The target is a bacterial DUF6891 domain-containing protein, or possibly one domain of it: MAEALDELREFIAFRVREGFESAHEIVESAHDWACGHYERDDLLPQVKRFTAEALAAHRAEQVGWGPTTDCDRLDEAFAALDARGIVARQDFSCCNTCGFTEIWDEVEAAERRGPVEGYVFYHLQCTERAIETGQLLMAYGCVEDDPAAFQRVGHTIVAELRRVGLDASWGGTEGHPIVVEGLVWRRRRP

The starting design is a 64-residue minibinder: SIKKIIRKIKKFIVKIYKAILKFFKKFMPKKEYNEFKDLLKEILDKIIQKLKEILKKINKKKKQ

Predicted starting complex, target first:
Amino acid sequence: MAEALDELREFIAFRVREGFESAHEIVESAHDWACGHYERDDLLPQVKRFTAEALAAHRAEQVGWGPTTDCDRLDEAFAALDARGIVARQDFSCCNTCGFTEIWDEVEAAERRGPVEGYVFYHLQCTERAIETGQLLMAYGCVEDDPAAFQRVGHTIVAELRRVGLDASWGGTEGHPIVVEGLVWRRRRP
Amino acid sequence: SIKKIIRKIKKFIVKIYKAILKFFKKFMPKKEYNEFKDLLKEILDKIIQKLKEILKKINKKKKQ
Repeated sequence: MAEALDELREFIAFRVREGFESAHEIVESAHDWACGHYERDDLLPQVKRFTAEALAAHRAEQVGWGPTTDCDRLDEAFAALDARGIVARQDFSCCNTCGFTEIWDEVEAAERRGPVEGYVFYHLQCTERAIETGQLLMAYGCVEDDPAAFQRVGHTIVAELRRVGLDASWGGTEGHPIVVEGLVWRRRRP
Repeated sequence: SIKKIIRKIKKFIVKIYKAILKFFKKFMPKKEYNEFKDLLKEILDKIIQKLKEILKKINKKKKQ
């Protein structure tokens, strides 16, 4: 057993569990991470093998999952929000600062199809926190500079998350994220 | 409009931020890169906050 590579296995398993990257994307990011972390450039064969093993283990595990997971509930809520004019994006951007800037490309594209009232997203660090703790923090906003519209957007997001069966809450002001508690992160892979 | 121009400026700044990080990630040892990344993030946050303040002042002037 190569104990020196346990962190690489954990990195890969975590990316597989997140469920947003293809096998190729995981191999690429894990090899880049491993090169920096171990100060080696010869680990590509191990990265490929560990990725295949993690994917196989994940596929075996997902056979035993029930018909609906919390990630399915997130998908349903985000699709419903998107359909009603609240642009909704999962695992979007790297942080709040970049996400609040980048989401306007999504808003502008959505405005070509109909009125947009607001937006909601969580970024990749929120995904990591949700996997580690079960707590998912969400960023959101309103297109109009109007306190009443802002309240409607915030309450609509919480209501939709609750409708699909998630434990969502909001402190009621701009200074508070929308939070989902008790998430069990189970994301199916094809 | 001024809102749209500021949004384009923010987008450009975010793109530069990411390009700088990508470029220097290849050349810096991990510890030095992480310190550089933290510093650059702080600068980014200050620039974005300043742009928000500028837009707020412009909107106040138009309402008066």

The site centers on a helical stretch of the target carrying T97, C98, T101, E102, W104, D105 and E108, with C95 in the loop just before it. Target D32, D145 and E174 also belong to this rather acidic surface, which the binder meets with two lysine-rich helices. Every effect reported here rests on how a predictive model rates the interface, so both structures and outcomes are computed, not measured. From here on, residues belong to the binder unless marked as the target's.

The first mutant combines Y17V and I48T. Y17, on helix 1, rests against target C98, and I48, on helix 2, against target T97. It ranks far worse than the starting design, which stays the current lead. The model cannot place this binder reliably, so there are no new contacts to read. Shrinking a packing residue on each helix probably removes too much nonpolar surface, though either mutation could be responsible.

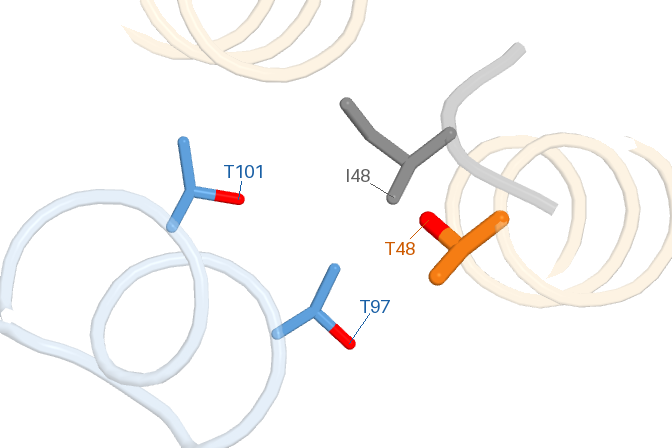
I48T beside target T97 and T101, with the old side chain in gray, the new one in orange and target residues in blue. Only one of the repeated predictions is pictured each time, with dashes for its possible hydrogen bonds; the text follows the consensus of the predictions, so the two can differ.

Next come R7Y, K10R and V14F, all on helix 1. R7 lies against target W104, K10 grazes target T101, and V14 sits among target C98, T101 and E102. Predicted affinity falls sharply, and no trustworthy pose emerges. Phenylalanine may be too large for the space valine fills, but its effect cannot be separated from the other two.

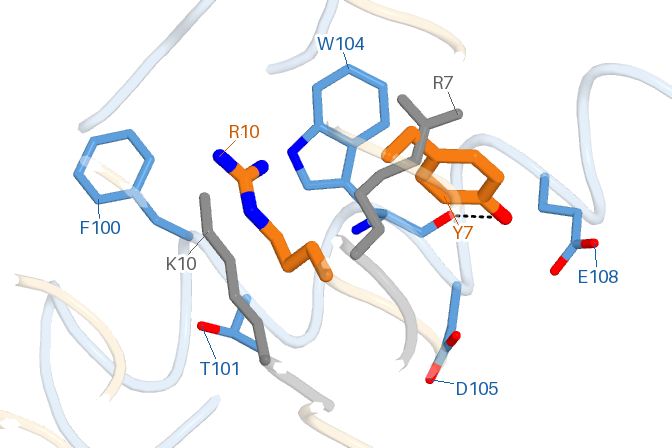
R7Y and K10R with target F100, T101, W104, D105 and E108.

Pairing R7Y with K10F changes the same residues facing target W104 and T101 while leaving V14 alone. This also ranks far below the starting design and has no dependable placement. V14F is therefore not needed for a collapse, and at least one of these two aromatics appears to fit poorly.

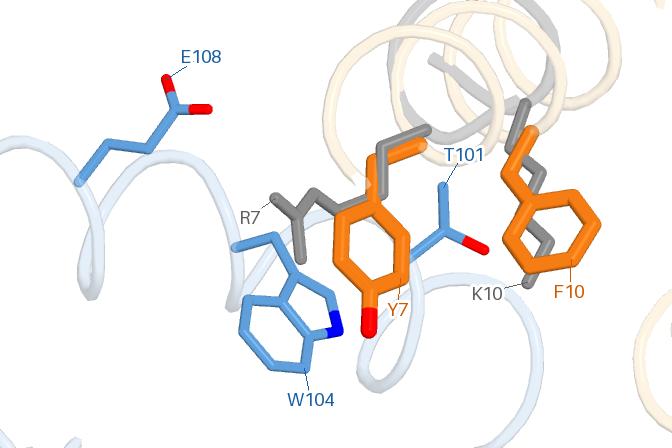
R7Y and K10F near target T101, W104 and E108.

K10M alone replaces the lysine that grazes target T101. The modelled interface improves, making this the current lead. Methionine touches that threonine just as lightly, while elsewhere K56 gains a salt bridge to target E174 and V14 loses contact with target E102. A flexible, uncharged side chain may suit the edge of the interface, but the local contacts do not explain the gain.

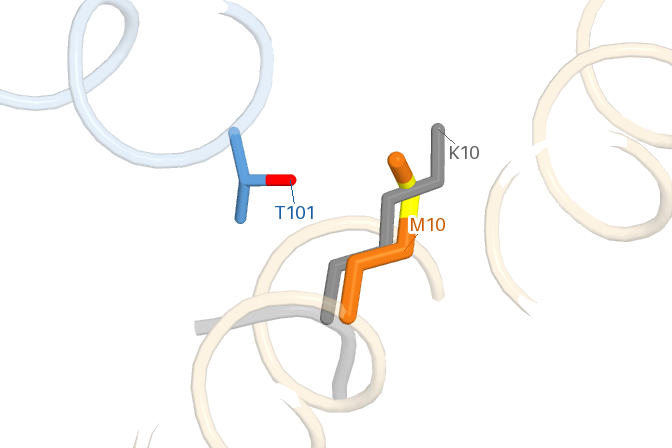
K10M next to target T101.

On that background, P29S changes a loop residue with no steady target contact, and K41H changes a helix 2 residue lying against target C95. The mutant ranks worse and is dropped. H41 still meets the cysteine, and N59 picks up a hydrogen bond to target D145. Histidine may substitute poorly for lysine's long, charged chain, or losing proline may loosen the loop.

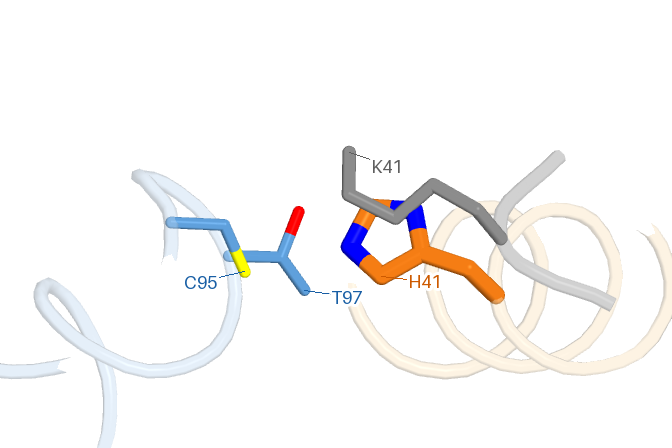
K41H with target C95 and T97.

M10G and D45N alter the methionine brushing target T101 and the helix 2 aspartate that hydrogen-bonds to target T97. Together they are computed to be strongly unfavorable. Both local contacts survive, although the bridge from K56 to target E174 disappears. Glycine's tendency to destabilize helices is a plausible cause, as is a weaker hydrogen bond from neutral asparagine.

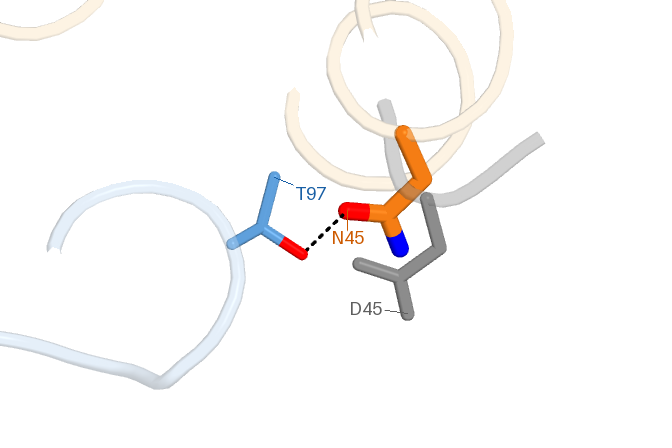
D45N beside target T97.

Another mutant carries M10N, V14M and K63R. In the current lead, M10 skims target T101, V14 contacts target C98 and T101, and K63, at the end of helix 2, hydrogen-bonds to the backbone of target D145. The modelled interface deteriorates badly, leaving the binder's position uncertain. As with V14F, a larger residue at 14 accompanies the collapse, which suggests limited room there. Asparagine is also a poor helix former, however.

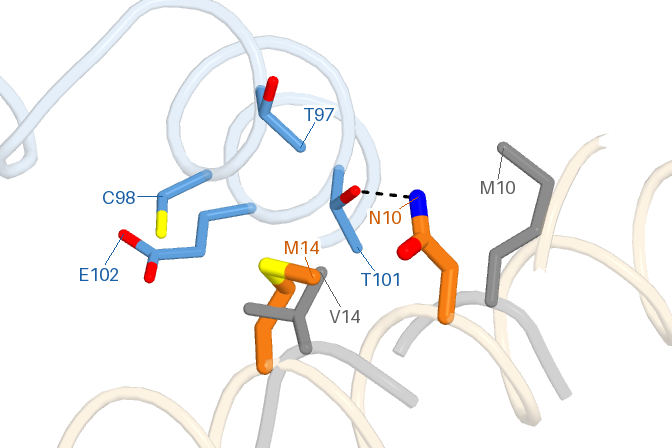
V14M and M10N with target T97, C98, T101 and E102.

K11L and F12E are neighbors on helix 1. K11 leans on target D105 and forms a salt bridge with it, whereas F12 has no lasting target contact. Predicted affinity rises, and both mutations join K10M in the current lead. L11 gives up the salt bridge but spreads across target T101, E102 and D105, and V14 regains target E102. Even acidic side chains have nonpolar stems, and covering them with leucine may be worth more than an exposed ion pair. E12 stays off the target, but could contribute by replacing an apparently exposed aromatic with a charge that complements nearby lysines.

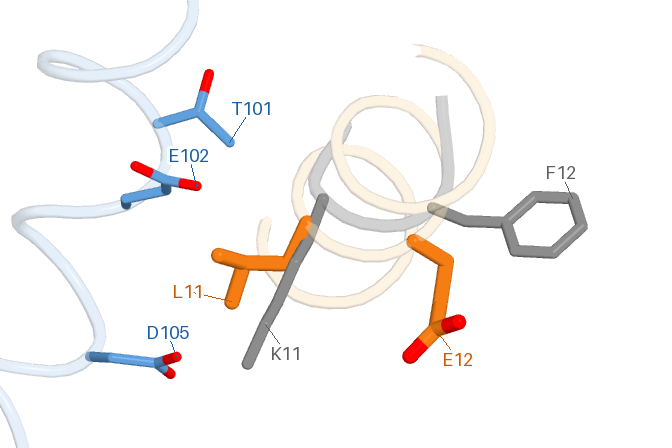
K11L and F12E with target T101, E102 and D105.

K18N shortens a helix 1 lysine that both lies along target C98 and forms a salt bridge with target E102. This single mutation ranks far worse. N18 loses the cysteine and only just reaches the glutamate. Lysine seems to do two jobs here, packing with its carbon chain and pairing with its charged tip, and a short neutral amide manages neither.

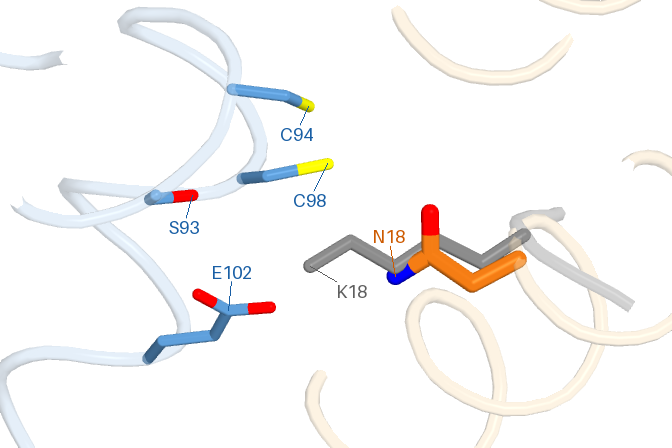
K18N with target S93, C94, C98 and E102.

K41R keeps the positive charge on the residue resting against target C95. Predicted affinity falls. Arginine touches the same cysteine, so the contacts offer no clear explanation. Taken with the K41H mutant, the result hints that lysine's slender shape fits better than a ring or a broad guanidinium group.

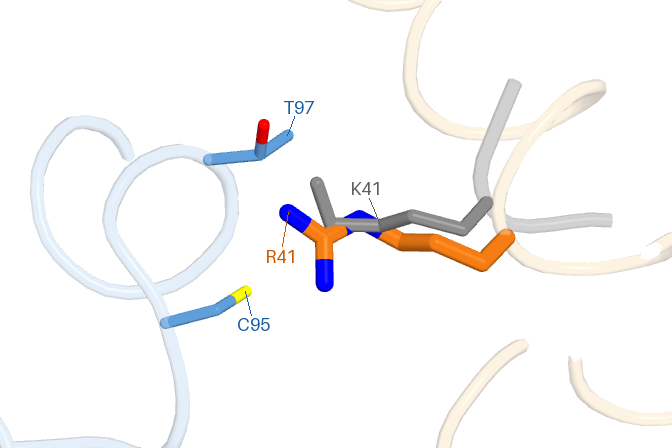
K41R near target C95 and T97.

I16Q on helix 1 comes together with K52N and K62E on helix 2. Of the old residues, only K52 reaches the target, brushing its F100. The combination is computed to be favorable, and all three enter the current lead. None of the new side chains holds a target contact, but K63 now packs against target D145. The benefit is probably indirect, perhaps from less repulsion among the crowded lysines of helix 2, and cannot be assigned to any one mutation.

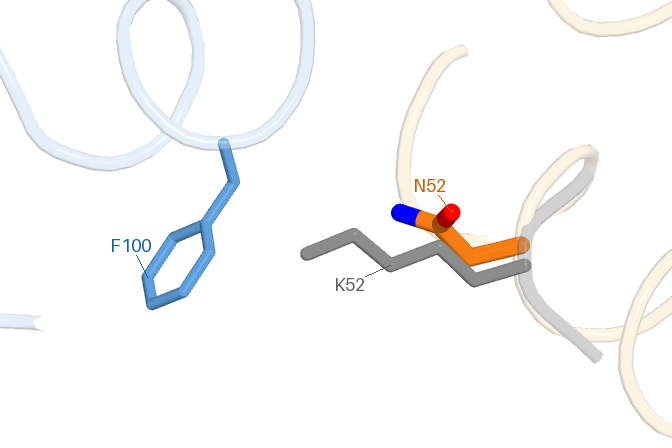
K52N beside target F100.

N59S trims a helix 2 residue that sits against target D145. The ranking is essentially unchanged, so the current lead keeps N59. Serine maintains the contact, while K63 stops packing against the same aspartate. That makes the K63 packing unlikely to be the whole explanation for the previous gain.

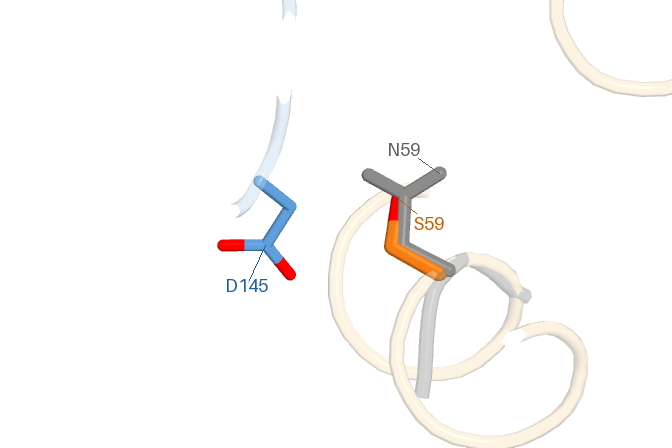
N59S next to target D145.

Y17F removes just the hydroxyl from the tyrosine lying on target C98. The modelled interface deteriorates. The phenylalanine ring still meets the cysteine, so packing alone does not account for the loss. The hydroxyl may suit a partly solvated position, although no specific hydrogen bond is evident.

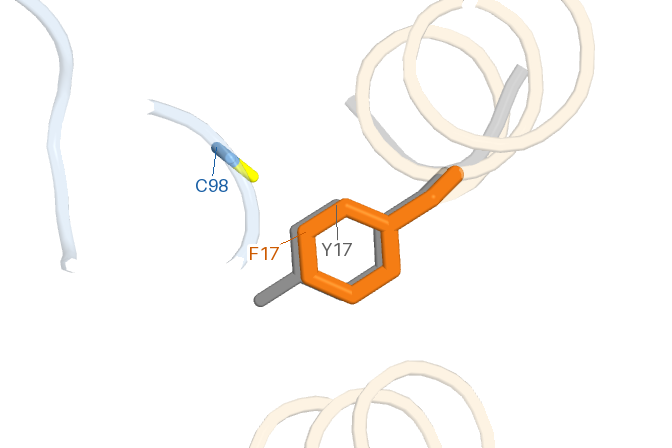
Y17F beside target C98.

R7A, K8N and N59A change the arginine on target W104, a helix 1 lysine with no steady target partner, and the asparagine on target D145. Predicted affinity drops steeply. None of the three new residues holds on to the target, and K63 no longer packs against target D145. Since position 59 tolerates serine, the likeliest cost is the loss of arginine against tryptophan, a pairing that can offer both broad packing and cation-pi attraction. The other two mutations may add to it.

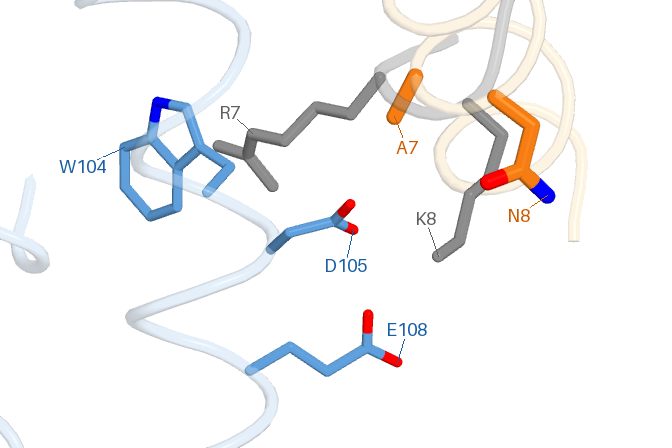
R7A and K8N with target W104, D105 and E108.

K8Y and M10Y put tyrosines in place of that same unpartnered lysine and the methionine grazing target T101. The mutant ranks far below the current lead, and the model finds no convincing way to dock it. Bulky rings may disturb how helix 1 settles onto the target. That would fit the K10F mutant too, though neither aromatic at position 10 is tested alone.

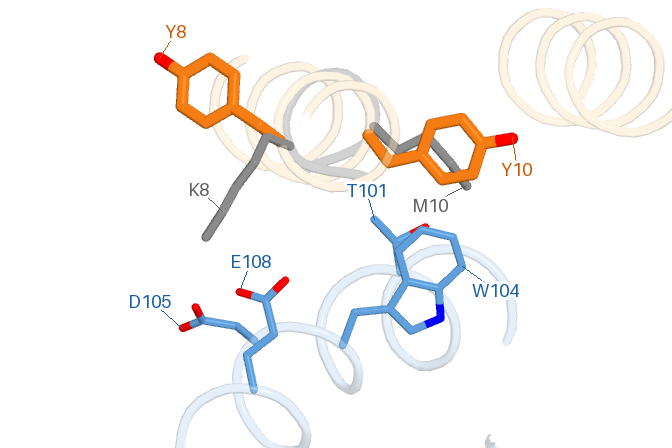
M10Y and K8Y with target T101, W104, D105 and E108.

K4R and R7Q sit near the start of helix 1, where K4 lightly touches target E108 and R7 covers target W104. The pair is computed to be unfavorable. R4 forms a salt bridge with the glutamate, but Q7 makes only glancing contact with the tryptophan. The new ion pair apparently fails to make up for the weaker packing, again pointing to arginine at position 7.

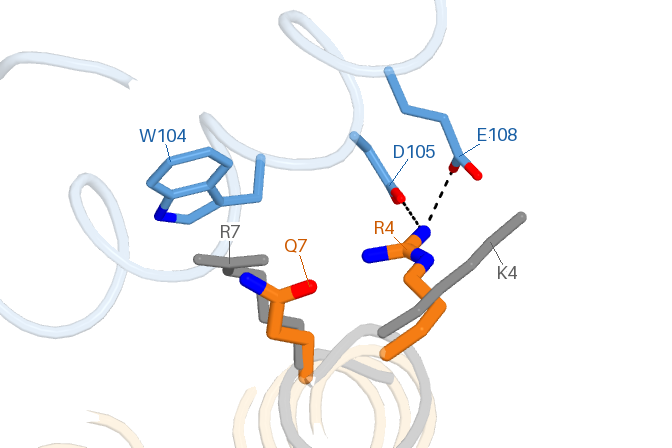
K4R and R7Q with target W104, D105 and E108.

Y17F appears again, now with K25R and K56M. Y17 rests on target C98, K25 on helix 1 forms a salt bridge with target D32, and K56 by now only brushes target E174. The mutant ranks worse. F17 keeps its contact, R25 trades the salt bridge for packing against target W33, and M56 has no steady partner. Elsewhere K26 meets target D32 and P29 meets target E39, while K63 loses its packing on target D145. Because Y17F is unfavorable alone, the other two mutations need not be harmful, but the new contacts do not rescue it.

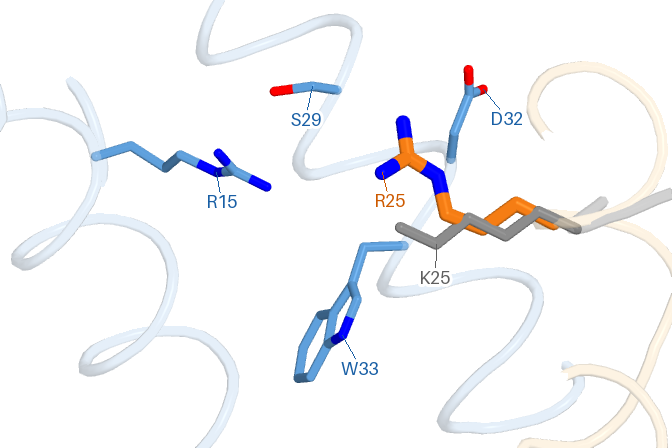
K25R, with the old binder laid onto the new pose, near target R15, S29, D32 and W33.

The best design carries K10M, K11L, F12E, I16Q, K52N and K62E, ranks far better than the start, and has a confidently predicted interface: SIKKIIRKIMLEIVKQYKAILKFFKKFMPKKEYNEFKDLLKEILDKIIQKLNEILKKINKKEKQ

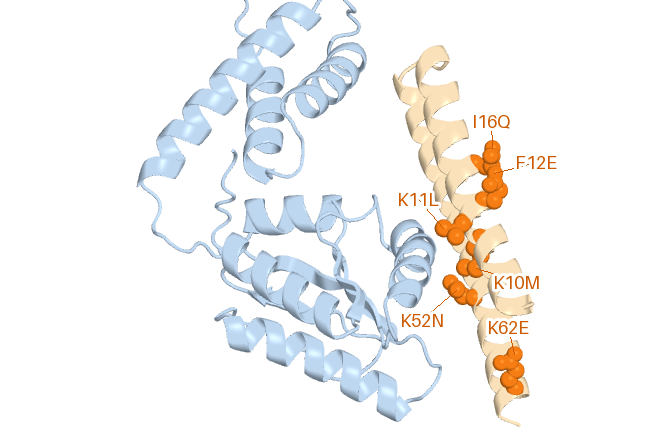
The whole final complex, with the target in pale blue, the binder in pale orange and side chains that differ from the start as orange spheres.

Against this target, the predictions favor a compact nonpolar center on helix 1, with leucine at 11 and valine at 14 together covering target C98, T101, E102 and D105. Around it they favor longer side chains with polar ends: arginine at 7 on target W104, tyrosine at 17 on target C98, and lysine at 18 reaching both target C98 and E102. Methionine is preferred to lysine at 10, and lysine to arginine at 41 against target C95. The best design also keeps L44, D45 and I48 on target T97, K25 paired with target D32, and N59 and K63 at target D145, though most of these are not tested singly.

The clearest things to avoid, by these predictions, are swapping K18 for a short neutral residue and removing the Y17 hydroxyl. Combined mutants also argue against replacing R7, enlarging V14, or putting glycine, asparagine or an aromatic at 10. Although the site is acidic, every gain removes at least one lysine, so the predictions seem to favor positive charge at particular positions, such as 7 and 18, over positive charge everywhere.